Engineer: The target is a forkhead-associated protein from Chloroflexus: MSRELTLIGVSGSRTGQQIVVNRRSMVIGSARQCDIVLHDRQVLERHAEIVQALERWFVAPLDGSALVALNGQRISSRQRLQNGDLLSIGSATFKVADR

The starting nanobody, numbered sequentially along its chain, is: EVQLVESGGGLVQPGGSLRLSCAASGRTSSIDMMAWYRQAPGKGRELVAGILNSGTFFYADSVKGRFTISRDNAKNTLYLQMNSLRPEDTAVYYCVAVALTRGSGSGAGSLDTDYWGQGTLVTVSS

Here is the predicted structure of the unmutated complex.
């Protein structure tokens, strides 16, 4: 694991907080077993996954009903995350910082 | 459990074109992403281009507009069309496949496995 990604809370329960993504894969959801636990509205128990592959970061919904949006556009499949993107997980929104 | 075989490398003049192929076999249904890496003499390995199962693709800045990645799902074959070749493109080109498994309920993230081909040499020289 040679890179870190940071999610900066813009709205929702993590506003003003930073979440460091420092593993090749981290699961986001409301279940306490998730790597990133969110209790915001519309967040499923196992909602989304952030992965590092091919020296890039990606996000994907883990369920067809999982609301995941990237820069205001809902996604249904794995998409690349870039520095400055706005990532929404249910009702929570984060700014993506690649450091 | 995934095998990758590259072909299509060779010697070409500057400004020329080559098409690289990478045939995948084995448990190909588990592949989520495929990519081309290259390693020039005396340099580190670098990502050239990648493609996700979703059809989304990405390129290194140095090859944008000159190289095109594509995949034939029926043949499980990845391609790299290389146009307007430059001496700086001289390298061993490797095909890479990444299999990503969704995370489990244990809190551990997804497991992934990287499979690499043997490489195919591209030499761009006048």
């Amino acid at each position: 694991m040679s890179r870190e990604l940071t999610l900066i809370g813009v709205s929702g329960s993590r506003t003003g907080q930073q979440i460091v993504v420092n593993r090749r894969s981290m699961v986001i959801g409301s279940a306490r077993q998730c790597d990133i636990v969110l209790h915001d509205r519309q967040v499923l128990e196992r909602h989304a996954e952030i992965v590092q592959a091919l020296e890039r970061w990606f996000v994907a919904p883990l369920d067809g009903s999982a609301l995941v949006a990237l820069n205001g556009q809902r996604i249904s499949s794995r998409q690349r995350l870039q520095n400055g993107d706005l990532l929404s997980i249910g009702s929570a929104t984060f700014k993506v910082a690649d450091r | 459990e995934v095998q990758l075989v590259e072909s299509g490398g060779g010697l070409v003049q500057p400004g020329g074109s080559l098409r690289l192929s990478c045939a995948a076999s084995g448990r190909t249904s588990s592949i989520d992403m495929m990519a081309w890496y290259r390693q020039a003499p005396g340099k580190g390995r670098e990502l050239v281009a990648g493609i996700l199962n979703s059809g989304t693709f990405f390129y290194a800045d140095s090859v944008k507009g000159r190289f095109t990645i594509s995949r034939d799902n029926a043949k499980n074959t990845l391609y790299l069309q290389m146009n307007s070749l430059r001496p700086e493109d001289t390298a061993v080109y490797y095909c890479v496949a990444v299999a990503l498994t969704r995370g489990s309920g244990s809190g551990a993230g997804s497991l992934d496995t990287d499979y690499w081909g043997q490489g195919t040499l591209v030499t761009v020289s006048s």

Analyst: All structures and binding outcomes here are computed predictions, not assay measurements.

Engineer: What does p.Asp32Lys do in the binder's CDR1?

Analyst: It ranks far below the starting design, which remains the parent. Asp32 forms a salt bridge with target Arg78, whereas the lysine design cannot be placed reliably. Replacing an attraction with two facing positive charges is the likely cause.

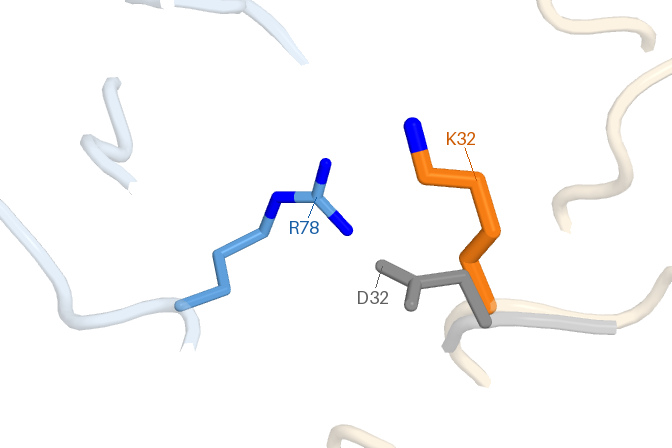
The p.Asp32Lys mutation is overlaid on the parent's pose near target Arg78, with the old side chain gray, the new one orange and target residues blue. These views use one predicted model apiece and draw its polar contacts as dashes; some don't hold up in repeat predictions, and the text doesn't count them.

Engineer: How about p.Ala35Ile/p.Asp112Trp, in CDR1 and CDR3?

Analyst: The pair is predicted to be strongly deleterious. In the parent, Ala35 rests against target Leu54 and Asp112 pairs with target Arg24. With both enlarged, no dependable binding geometry emerges. Crowding is plausible, but neither mutation can be blamed individually.

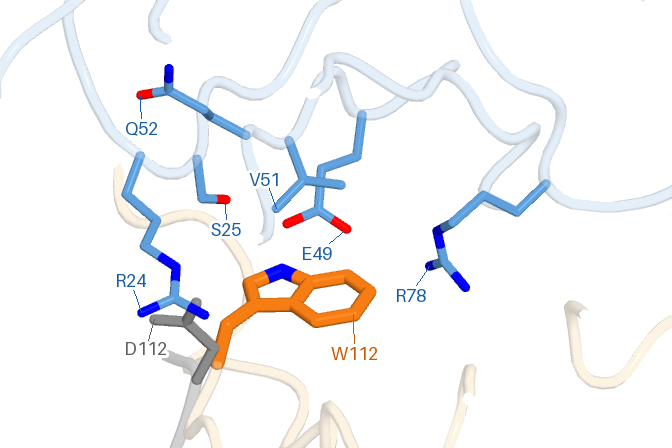
The p.Asp112Trp mutation is shown with nearby target residues, including Arg24, Glu49 and Val51.

Engineer: And p.Phe58Gln in CDR2?

Analyst: The modelled interaction gets much weaker. The binder's ring lies against Leu54, Arg56 and the target's own Phe58. With glutamine the pose becomes uncertain, probably because a flexible polar amide cannot replace that broad nonpolar face.

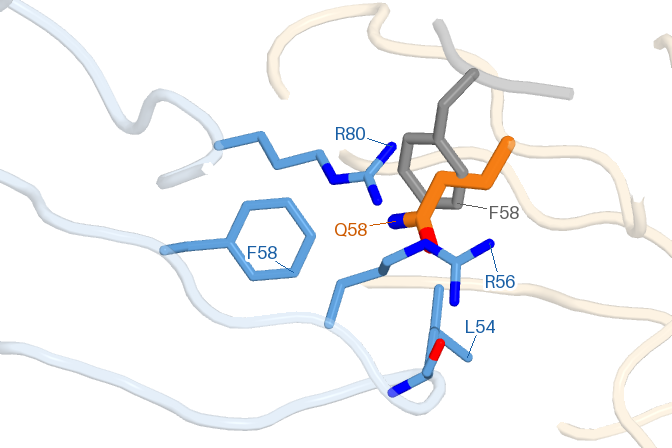
The p.Phe58Gln mutation appears with target Leu54, Arg56, Phe58 and Arg80.

Engineer: What happens with p.Thr56Ser/p.Ser106Pro, in CDR2 and CDR3?

Analyst: This design ranks higher and becomes the parent. Thr56 hydrogen-bonds to target Gln79, which Ser56 only grazes, while Pro106 settles against target Gln33, which Ser106 hardly reaches. A backbone hydrogen bond to target Arg46 also shifts from binder Gly103 to Ala108. Proline may steady this glycine-rich loop, though the effects of the two mutations cannot be separated.

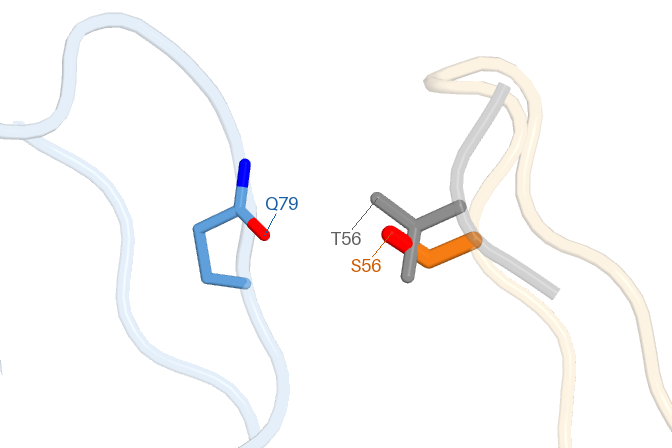
The p.Thr56Ser mutation is drawn beside target Gln79.

Engineer: On that parent, what does p.Phe58Glu do?

Analyst: It ranks lower. Glutamate exchanges the ring's packing for a salt bridge with target Arg80. Binder Met33 and Tyr37 gain contacts, but Val98 loses target Leu54 and Leu100 loses target Arg78. The new charge pair apparently does not repay the lost packing.

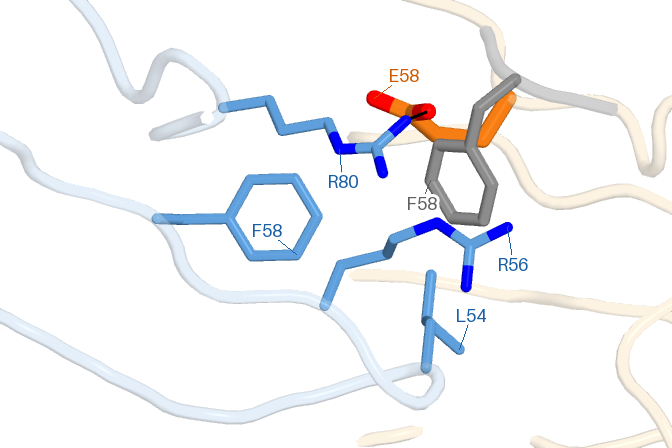
Target Leu54, Arg56, Phe58 and Arg80 accompany the binder's p.Phe58Glu.

Engineer: And the opposite charge, p.Phe58Arg?

Analyst: That is predicted to be severely deleterious. The parent's aromatic contacts give way to an unresolved pose. Arginine both removes the ring and brings positive charge toward target Arg56 and Arg80, which may explain why it fares worse than glutamate.

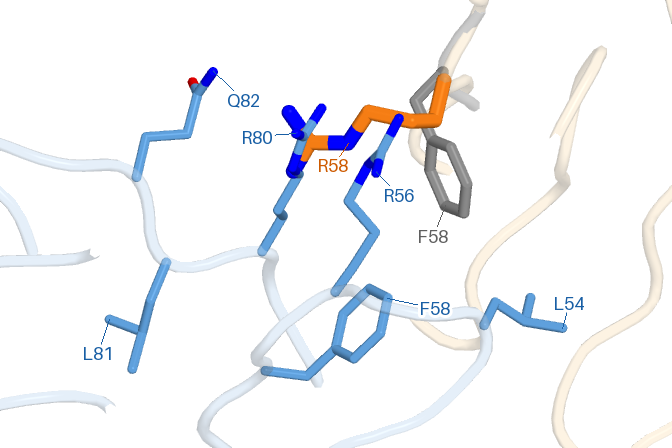
The p.Phe58Arg mutation is superimposed on the parent's pose near target residues including Leu54, Arg56, Phe58 and Arg80.

Engineer: What about p.Ala99Leu in CDR3?

Analyst: The modelled interaction gets much stronger, and this design is the new parent. Neither alanine nor leucine touches the target consistently, so direct contact does not explain the gain. Elsewhere, binder Tyr37 gains a hydrogen bond to target Glu55. Binder Arg102 gains one to the backbone of target Pro61, although it also approaches the like-charged Arg78. Leucine may support the loop's shape from within the nanobody.

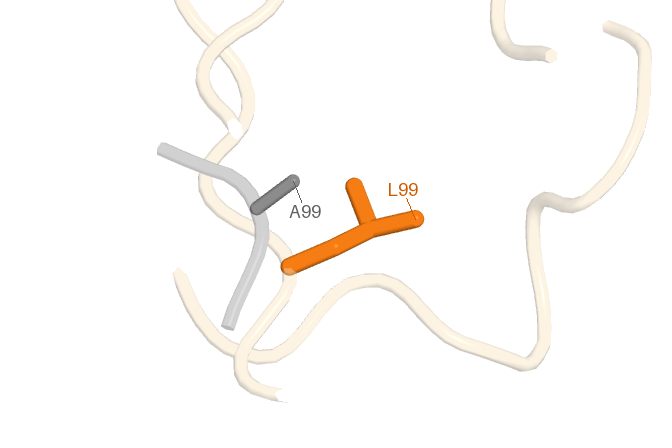
The p.Ala99Leu mutation is shown with no target residue near enough to draw.

Engineer: How does p.Phe58Tyr fare?

Analyst: It ranks below the parent. Tyrosine keeps the ring's contacts with target Arg56, Phe58 and Arg80 but loses Leu54. The added hydroxyl may shift the ring away from that nonpolar side chain.

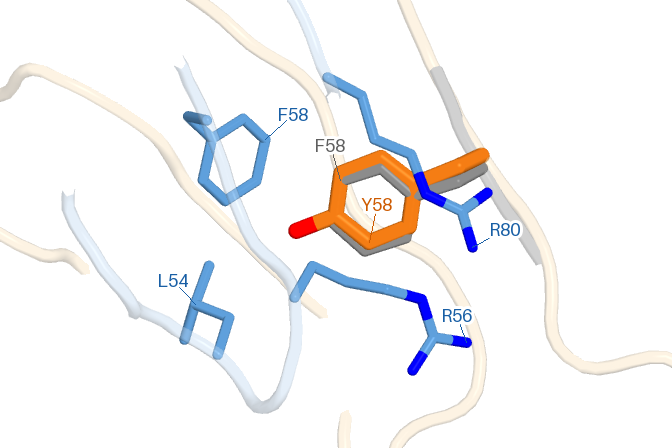
The p.Phe58Tyr mutation is seen with target Leu54, Arg56, Phe58 and Arg80.

Engineer: What comes of p.Val98Thr in CDR3?

Analyst: The design falls far down the ranking. Val98 sits against target Leu54, and the threonine version has no trustworthy pose. Since the two side chains are similar in shape, the likely cost is burying a hydroxyl where a methyl group belongs.

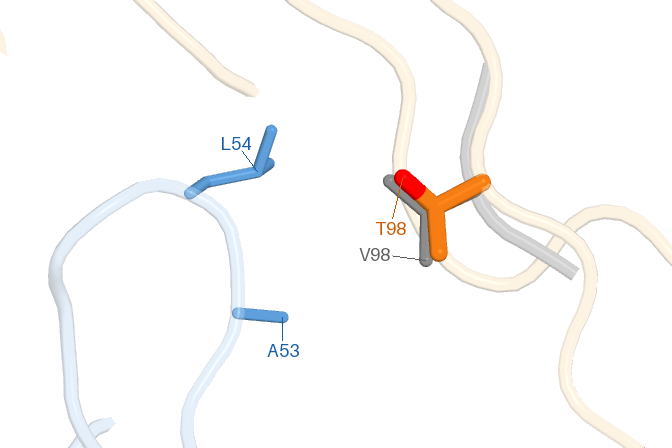
The p.Val98Thr mutation is laid over the parent's pose beside target Ala53 and Leu54.

Engineer: And p.Ser54Gly in CDR2?

Analyst: It is predicted to be neutral, so the parent stays. Binder Ser54 only brushes target Ser77, Arg78 and Gln79, and glycine makes no lasting contact. Binder Pro106 trades target Ala31 for Gln33. The serine side chain seems to contribute little.

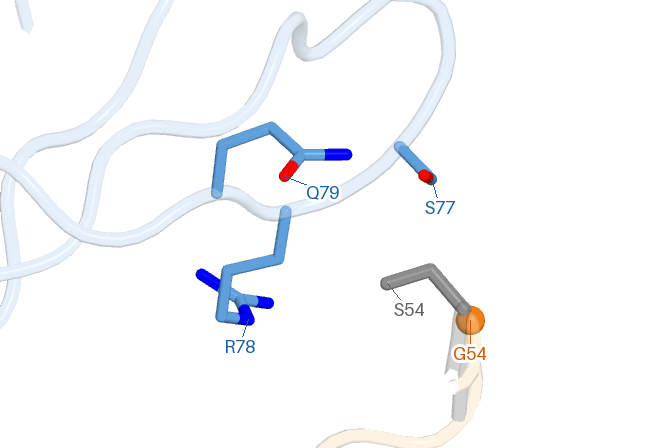
The p.Ser54Gly mutation appears near target Ser77, Arg78 and Gln79.

Engineer: What does p.Ser110Arg do in CDR3?

Analyst: It weakens the modelled interaction. Ser110 hydrogen-bonds through its backbone to target Ser25 and Glu49, and through its hydroxyl to Glu49. Arginine instead lies against both and forms a salt bridge with Glu49, but comes close to target Arg78. The loop also loses hydrogen bonds to target Arg46 and Pro61. A small polar residue seems to fit this network better than a long cation.

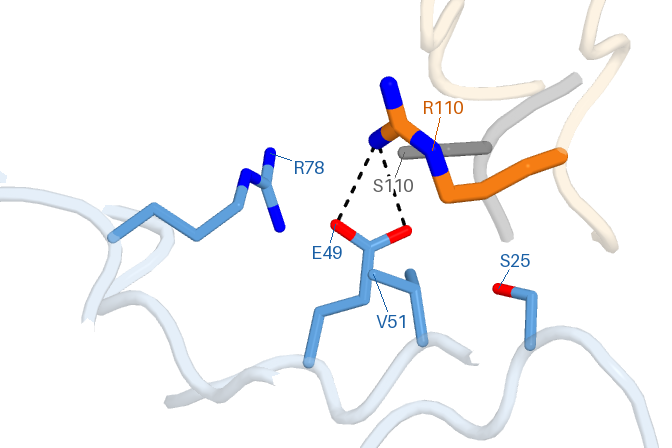
The p.Ser110Arg mutation is drawn with target Ser25, Glu49, Val51 and Arg78.

Engineer: How about p.Phe58Tyr/p.Arg102Pro, spanning CDR2 and CDR3?

Analyst: The pair ranks about level with the parent and is not carried forward. Tyr58 again misses target Leu54, while binder Leu52 gains contact with target Gln79. Pro102 gives up arginine's contacts with target Pro61 and Leu62, but also removes a positive charge near Arg78. Because tyrosine alone ranks lower on this parent, proline appears to compensate, perhaps by easing repulsion.

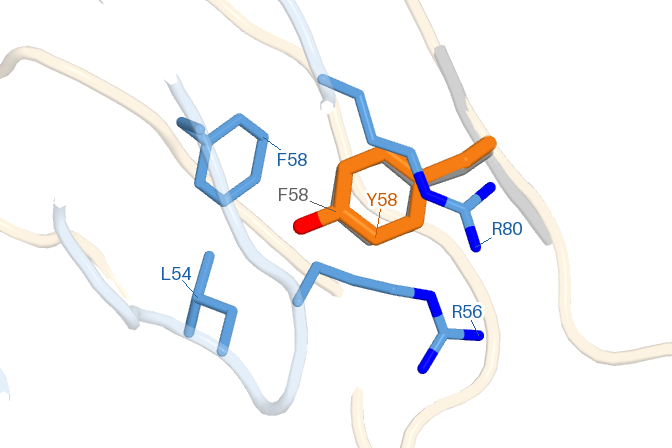
The p.Phe58Tyr mutation from this pair is shown with target Leu54, Arg56, Phe58 and Arg80.

Engineer: And p.Met34Leu in CDR1?

Analyst: The modelled interaction is essentially unchanged, and the parent is kept. Either side chain only skims target Leu54. Binder Arg102 loses its bond to target Pro61, and binder Pro106 its contact with target Ala31, suggesting that neither is essential.

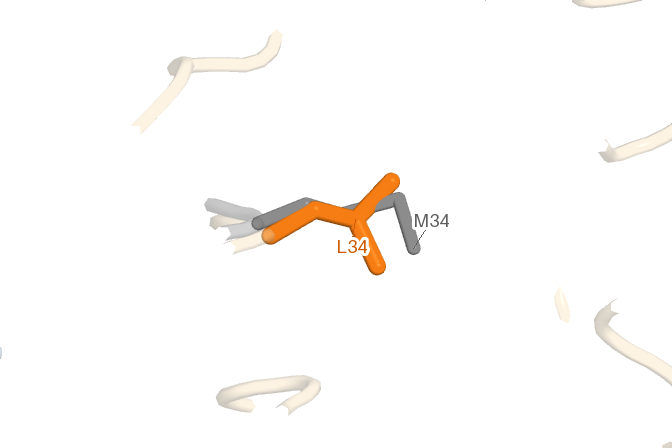
The p.Met34Leu mutation appears with no target residue within drawing range.

Engineer: What happens with p.Leu100Asp in CDR3?

Analyst: It is predicted to be deleterious. Leucine leans on target Arg78, but aspartate scarcely reaches it and forms no salt bridge. Binder Leu111 picks up contacts with target Arg24 and Arg78, while the loop loses hydrogen bonds to Arg46 and Pro61. An opposite charge nearby seems a poor substitute for nonpolar packing.

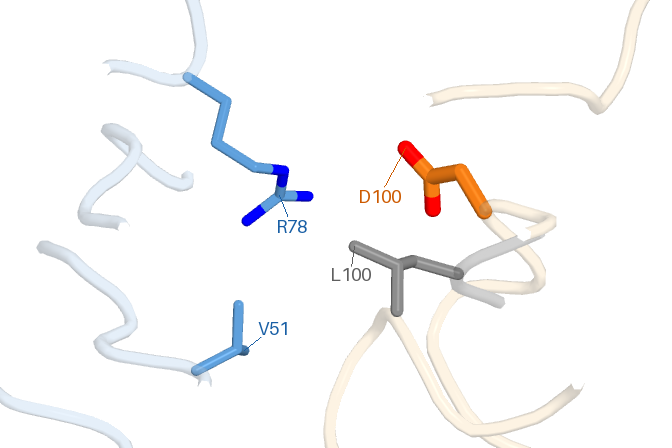
The p.Leu100Asp mutation is pictured with target Val51 and Arg78.

Engineer: How does p.Met33Ile fare in CDR1?

Analyst: It ranks about the same, leaving the parent in place. Methionine covers target Ala53, Leu54 and Phe58, and isoleucine retains the latter two. Target Leu54 loses binder Ala35 and Phe58 but gains Tyr37, which releases target Glu55. The patch seems able to accommodate another hydrophobic shape.

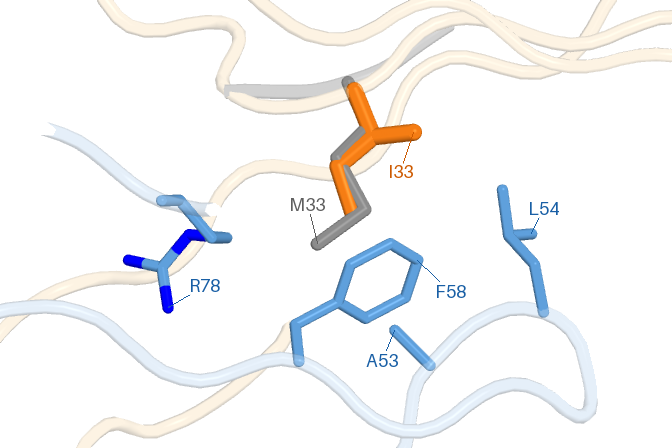
The p.Met33Ile mutation is shown near target Ala53, Leu54, Phe58 and Arg78.

Engineer: And p.Met33Asp?

Analyst: That design ranks far lower. Aspartate keeps contact with target Leu54 but loses Ala53 and Phe58. It forms a salt bridge with target Arg78 while binder Asp32 loses its own, and binder Leu52 and Phe58 lose packing too. In effect, it seems to sacrifice hydrophobic contact just to relocate a charge pair.

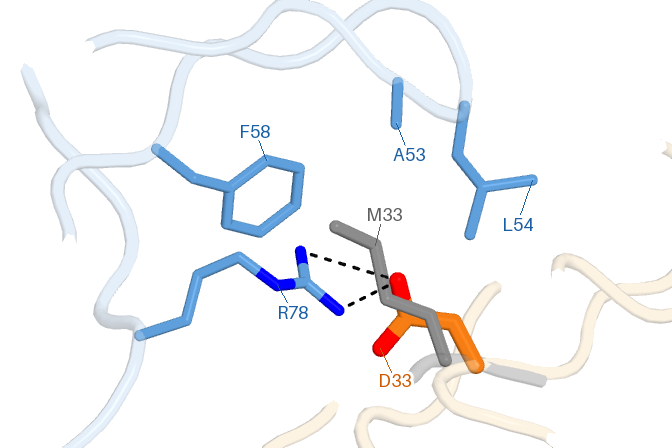
Target Ala53, Leu54, Phe58 and Arg78 are drawn around the binder's p.Met33Asp.

Engineer: What does p.Asp112Val do in CDR3?

Analyst: It is predicted to be beneficial and is carried forward. The salt bridge to target Arg24 gives way to a backbone hydrogen bond with that residue and packing against both Arg24 and Val51. Binder Val98 and Leu100 gain target Ala53 and Val51, respectively, although hydrogen bonds to target Glu55 and Pro61 disappear. A compact nonpolar side chain may let the loop sit closer to this strand.

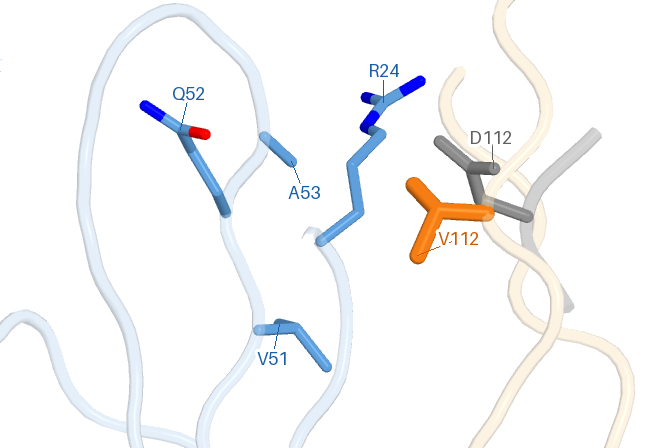
The p.Asp112Val mutation appears with target Arg24, Val51, Gln52 and Ala53.

Engineer: Which design ranks highest overall?

Analyst: The one carrying p.Thr56Ser/p.Ala99Leu/p.Ser106Pro/p.Asp112Val, which ranks far above the start and has a confidently predicted interface: EVQLVESGGGLVQPGGSLRLSCAASGRTSSIDMMAWYRQAPGKGRELVAGILNSGSFFYADSVKGRFTISRDNAKNTLYLQMNSLRPEDTAVYYCVAVLLTRGSGPGAGSLVTDYWGQGTLVTVSS

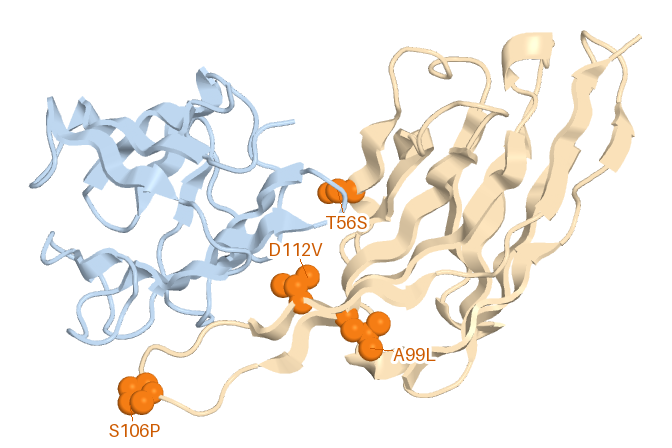
The whole final complex shows the target in pale blue, the binder in pale orange and side chains that differ from the start as orange spheres.

Engineer: What does this target want from a binder?

Analyst: The predictions favor a nonpolar cover over target Val51, Ala53, Leu54 and Phe58. The binder supplies it with methionine or isoleucine at 33, phenylalanine at 58, valine at 98 and leucine at 100. Around that patch, they favor Asp32 paired with target Arg78, a small Ser110 bonding to target Ser25 and Glu49, and Val112 against target Arg24 and Val51. Binder Leu99 appears to help indirectly, while Ser56 and Pro106 are supported only as a pair.

They disfavor polar or charged replacements in the nonpolar cover, even those that gain a salt bridge, and positive side chains at binder positions 32 and 110, close to target Arg78.